# Substitutions in a minibinder against acylphosphatase

The starting design is a 94-residue minibinder, modelled with its second and third helices resting against an acylphosphatase from Chloroflexota.

Target sequence: MFSKNNNRKRIVAISEGKVQSVGYRAFCADHALRLGISGYVKNLPDGRVQLVGIADEATLRQMVEYMRQGPTFAHVKDVVFRWEDVETEIEGFEIKF

Starting design: MKEEKGEGGISEEELKKKIIILLKISMEVLKRIKKIMEEKGIDDEEIKETFEIYKKQVMHARNLLINGENYVYALLLLKDFLGNSPPFIEKILR

Computed backbone of the complex, before any changes:
Amino acid sequence: MFSKNNNRKRIVAISEGKVQSVGYRAFCADHALRLGISGYVKNLPDGRVQLVGIADEATLRQMVEYMRQGPTFAHVKDVVFRWEDVETEIEGFEIKF
Amino acid sequence: MKEEKGEGGISEEELKKKIIILLKISMEVLKRIKKIMEEKGIDDEEIKETFEIYKKQVMHARNLLINGENYVYALLLLKDFLGNSPPFIEKILR
């Protein structure tokens, strides 16, 4: 697949459900790293989880499907997301605390 | 598997060493949590369920290390647990 600079998108995705304290961020980070997604995943104070990812759109849509699946002990009720233009590059993928 | 430098230049051997260290720390933290729960007589089902999940998360990382597979995921599982454990301990000490 040819990668063009203008094909890169930024996604902000938010997961709702039993998604904190169940290994969800580690699950998300593992898949994001394997997919070559740059960004981070963090817990929100309201019990949700936010993922910010930069990659091509098809890769990011695949990441959203992993976010909907989650690891065994998570119970993901919903994942909502929006697209953004890439203004700042991020190297690697990390879990934020 | 070939030595991989993609994650900040960490070799497979350095990655394994880091996992072993974090696993030892995680086991001690789990022991501390269990002791606090016993001493405080914690009977809250949500707290007990969370502790069971943490134990399984740490054991999953241990199994990945033993099986020689997916060391990055093993490290992420341990980091995630260790990041969660201070606020959890604070909650059960309250």

On binder helix 2, E49 forms a salt bridge with target K18, while I53, Y54 and K56 lie against target loop residues S21, V22 and F73. On helix 3, Y73, L76 and L77 gather around A26 of a target helix, and D80 and N84 engage target R25.

All structures and outcomes here are computed predictions, not laboratory measurements. Each variant is made from the best design so far and compared with it.

## E49Y + L76E

Is the predicted effect of E49Y + L76E on affinity positive, negative or null? Negative, and the pair is dropped. The variant has no reliable pose. Tyrosine cannot keep the salt bridge to target K18, and glutamate brings negative charge to where leucine touched target A26, A29, D30 and I95. Either substitution could be responsible.

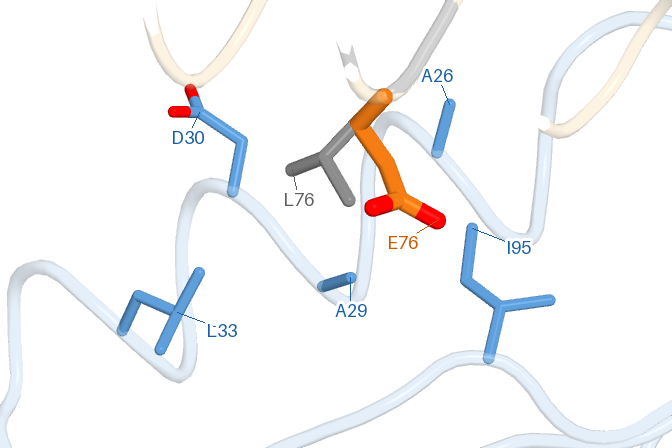
L76E, overlaid on the earlier pose near target A26, A29, D30 and I95, with the old side chain gray, the new one orange and target residues blue. In every panel, a dashed line is a polar contact in that particular model; a bond that most other predictions lack is treated as absent in the text.

## L76F

True or false: L76F would boost predicted affinity? False; it goes down, and leucine stays. The binder can no longer be placed with confidence. Phenylalanine is also hydrophobic, but its broad, rigid ring may fit poorly between target A26, A29, D30 and I95.

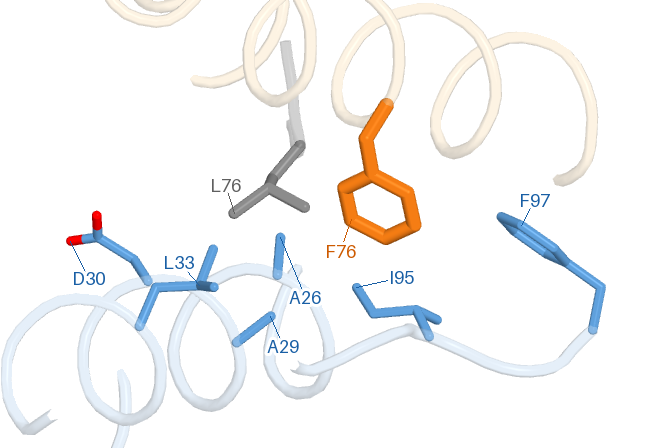
L76F beside target A26, A29, D30 and I95.

## M1N + G83D

If we introduce M1N + G83D, should we expect the binder to improve? Yes, improvement is predicted, and both are carried forward. Binder position 1, in a loop, makes no lasting target contact either way. On helix 3, G83 only grazed target F97, whereas D83 rests against both F97 and R25 and forms a salt bridge with the arginine. Binder D80 also packs against R25, and N84 gains a hydrogen bond to target N43. The added charge pairing is a plausible explanation, but neither substitution is tested alone.

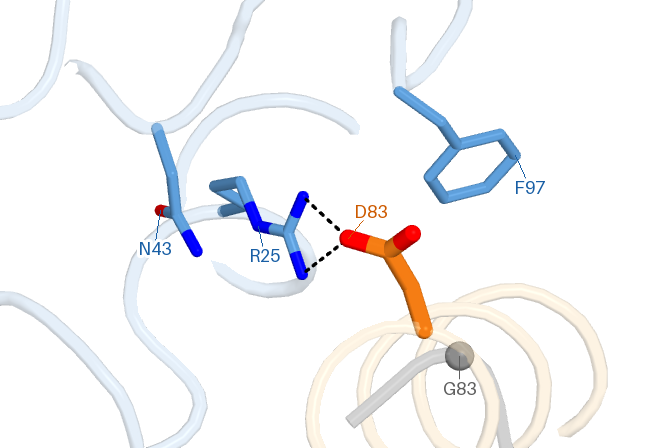
G83D with target R25, N43 and F97.

## D83F

What does D83F do to predicted binding? It impairs it severely, so aspartate remains. No dependable pose emerges. An aromatic ring might seem a good partner for target F97, but it gives up the salt bridge to target R25 and adds bulk, which probably outweighs any new packing.

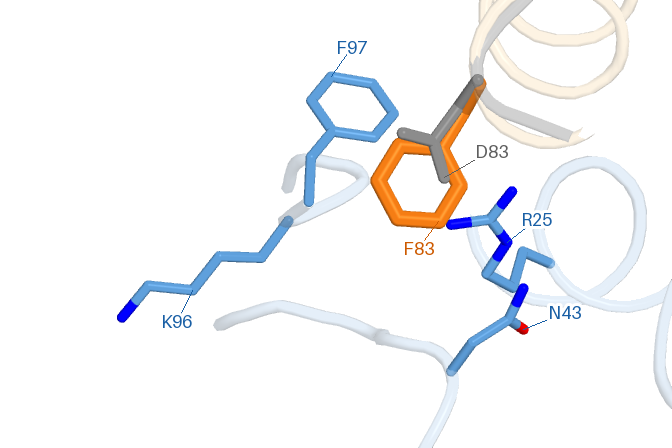
D83F, overlaid on the earlier pose near target R25 and F97.

## N84H

Does N84H give a better, worse or equivalent binder? A much worse one, by prediction, and it is discarded. N84, on helix 3, hydrogen bonds to target R25 and N43; with histidine, the pose becomes uncertain. Histidine can form hydrogen bonds too, so the trouble may be the size and shape of its ring.

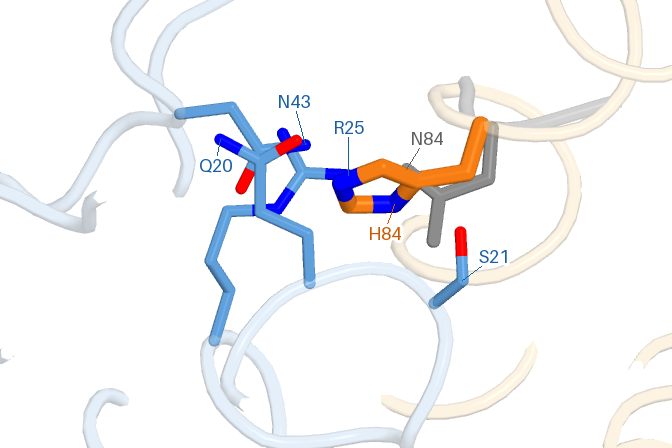
N84H, overlaid on the earlier pose near target S21, R25 and N43.

## I53M

Is the modelled effect of I53M on affinity positive, negative or null? Strongly negative, so isoleucine stays. I53 nestles against target V22 and F73, while the methionine variant finds no convincing pose. This nonpolar patch seems to prefer a compact, branched side chain to a longer, flexible one.

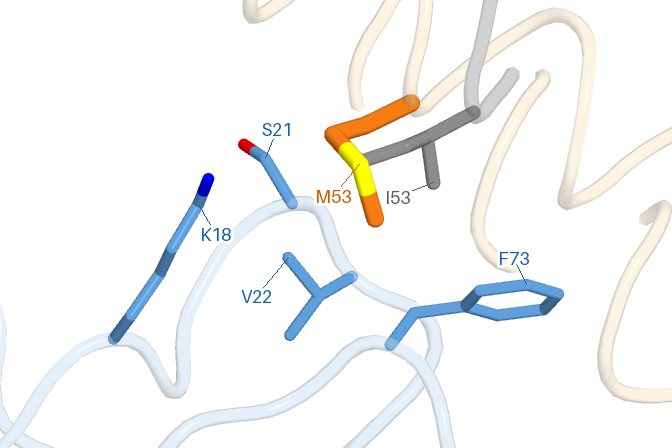
I53M beside target V22 and F73.

## D80Y

True or false: D80Y would raise predicted affinity? False; it falls steeply, and the variant is set aside. Binder D80 packs against target R25 and A26, and holds R25 through a salt bridge and a backbone hydrogen bond. Tyrosine leaves the pose unresolved, presumably because it lacks the charge and is too large for the site.

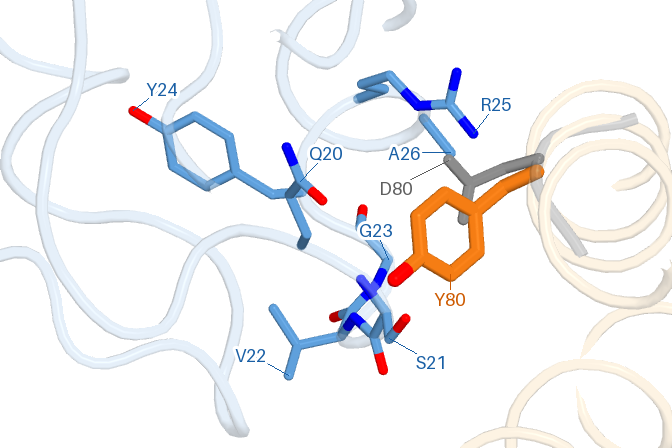
D80Y, overlaid on the earlier pose near target G23, R25 and A26.

## K56H

If we introduce K56H, should we expect an improvement? Yes, the prediction improves, and H56 is kept. Both lysine and histidine lie against target F73 from helix 2. A ring may suit that aromatic neighbor better than a flexible, charged chain does, though the unchanged contact does not itself explain the gain.

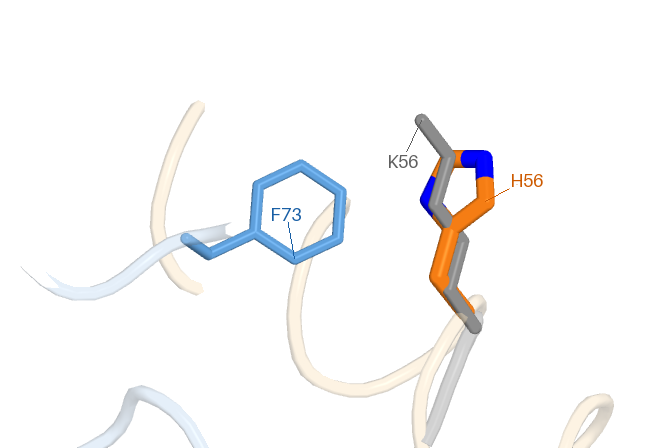
K56H next to target F73.

## L76A

What does L76A do to computed binding? It weakens it greatly, and leucine is retained. Alanine still touches target A26 but no longer reaches A29, D30 or I95. New packing between binder K79 and target F97 does not compensate. Together with L76F, this suggests that the site needs filling by a side chain of about leucine's size and shape.

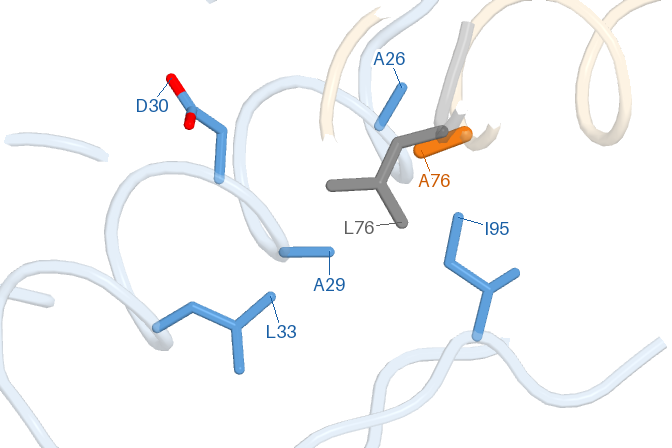
L76A with target A26, A29, D30 and I95.

## G8S

Does G8S give a better, worse or equivalent binder? About equivalent in the prediction, so glycine stays. Neither residue makes persistent contact with the target from this binder loop, which is consistent with the lack of effect.

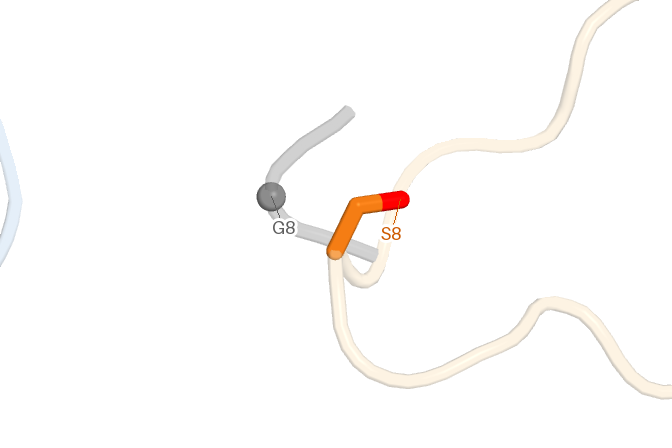
G8S, with no target residue close enough to be drawn.

## D80G

Is the predicted effect of D80G on affinity positive, negative or null? Sharply negative, and aspartate stays. Glycine removes the side chain that paired with target R25 and packed against A26, and no trustworthy pose remains. It may also loosen helix 3. Since both a large and a tiny replacement fare badly, the carboxylate is probably what the site needs.

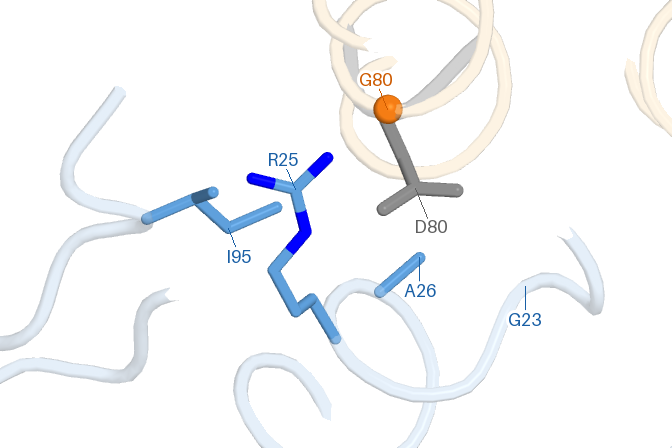
D80G, overlaid on the earlier pose near target G23, R25 and A26.

## K79M

True or false: K79M would boost predicted affinity? True, it goes up, and M79 is carried forward. Lysine only brushed target F97 from helix 3, whereas methionine packs against it. Binder Y73 also gains contact with target F27. Methionine offers similar reach without the charge, which likely suits the nonpolar ring of F97.

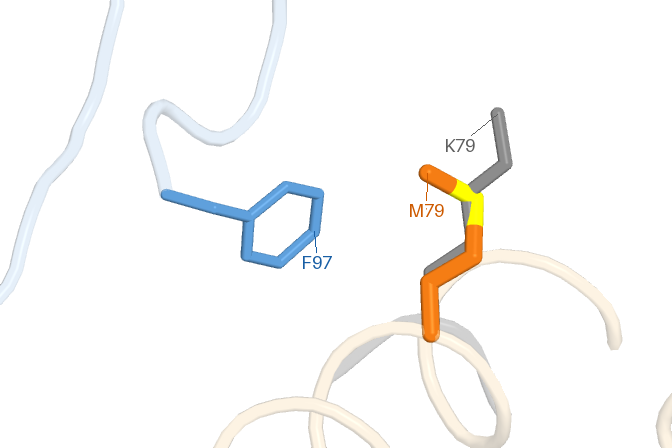
K79M next to target F97.

## V72P

If we introduce V72P, should we expect the binder to improve? No, a decline is predicted, and valine remains. Its light touch on target L33 disappears. Proline also lacks a backbone NH and may distort helix 3 just ahead of binder Y73 and L76, which could matter more than the lost contact.

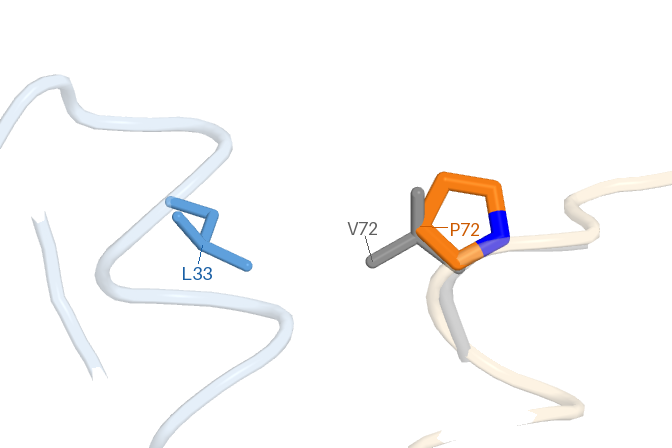
V72P near target L33.

## N84S

What does N84S do to predicted binding? It enhances it, and S84 is adopted. Serine keeps the hydrogen bond to target R25 but loses the one to N43, and binder Y73 loses contact with target F27. Meanwhile, binder D80 gains packing against target G23 and hydrogen bonding to the R25 backbone. A smaller residue may let D80 settle closer, which would also fit the poor result with histidine.

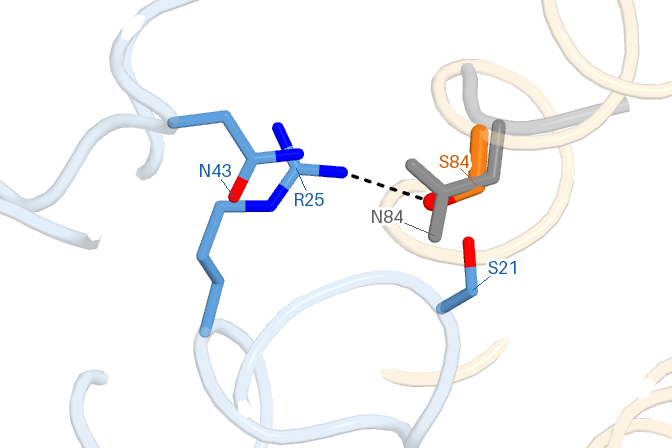
N84S with target S21, R25 and N43.

## Y54L

Does Y54L give a better, worse or equivalent binder? A roughly equivalent one, as modelled, so tyrosine stays. By this stage, Y54 on helix 2 both packs against target S21 and hydrogen bonds to it. Leucine keeps only the packing, suggesting that this hydrogen bond contributes little.

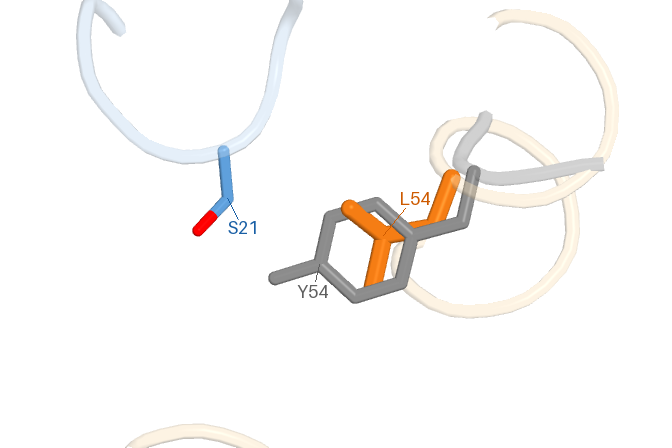
Y54L beside target S21.

## T50Q

Is the computed effect of T50Q on affinity positive, negative or null? Positive, and Q50 is kept. Threonine scarcely reached target S21 from helix 2, while the longer glutamine hydrogen bonds to its backbone, a likely source of the gain. Other contacts shift too. Binder Y73 regains target F27, and S84 trades its hydrogen bond to target R25 for packing on S21. Binder Y54 loses its hydrogen bond to S21, and D83 stops packing against R25 but keeps the salt bridge.

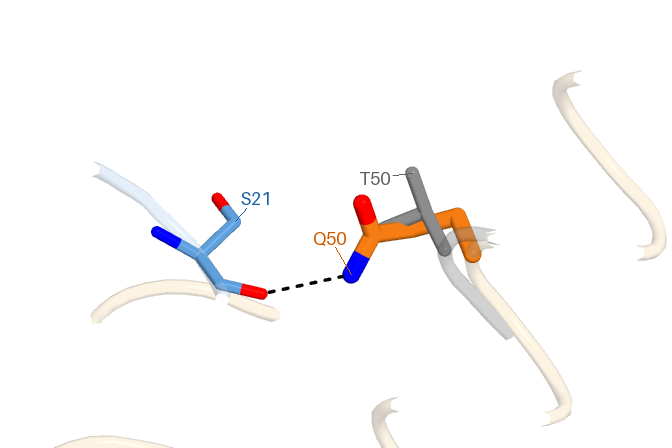
T50Q beside target S21.

## The resulting design

The best design overall carries M1N + T50Q + K56H + K79M + G83D + N84S. It is predicted to bind far better than the starting design, with a confidently modelled interface.

Final design: NKEEKGEGGISEEELKKKIIILLKISMEVLKRIKKIMEEKGIDDEEIKEQFEIYKHQVMHARNLLINGENYVYALLLLMDFLDSSPPFIEKILR

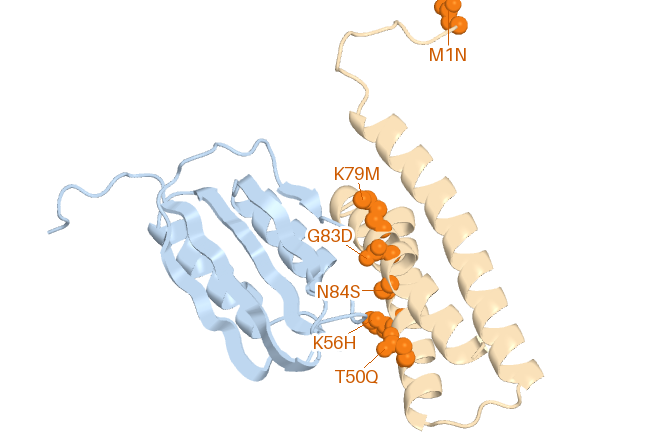
The whole final complex, with the target pale blue, the binder pale orange and side chains that differ from the start as orange spheres.

## What this target wants from a binder

The predictions favor acidic side chains around target R25. Binder D80 pairs with its charge and hydrogen bonds to the backbone of target R25 and A26, while D83 adds another salt bridge. Next door, position 84 does best with a small polar serine.

They also favor closely fitted hydrophobic residues: binder L76 against target A26, A29, D30 and I95, I53 against target V22 and F73, and M79 against target F97. Histidine is preferred to lysine at binder position 56, and glutamine at 50 reaches the backbone of target S21. Binder E49, Y73 and L77 keep their contacts, but none is tested alone. Position 54 accepts tyrosine or leucine.

The substitutions to avoid, by these predictions, are those that remove the charge at binder positions 80 or 83, put a ring at 76 or 84, shrink L76, swap I53 for a more flexible chain, or place proline at 72 in helix 3.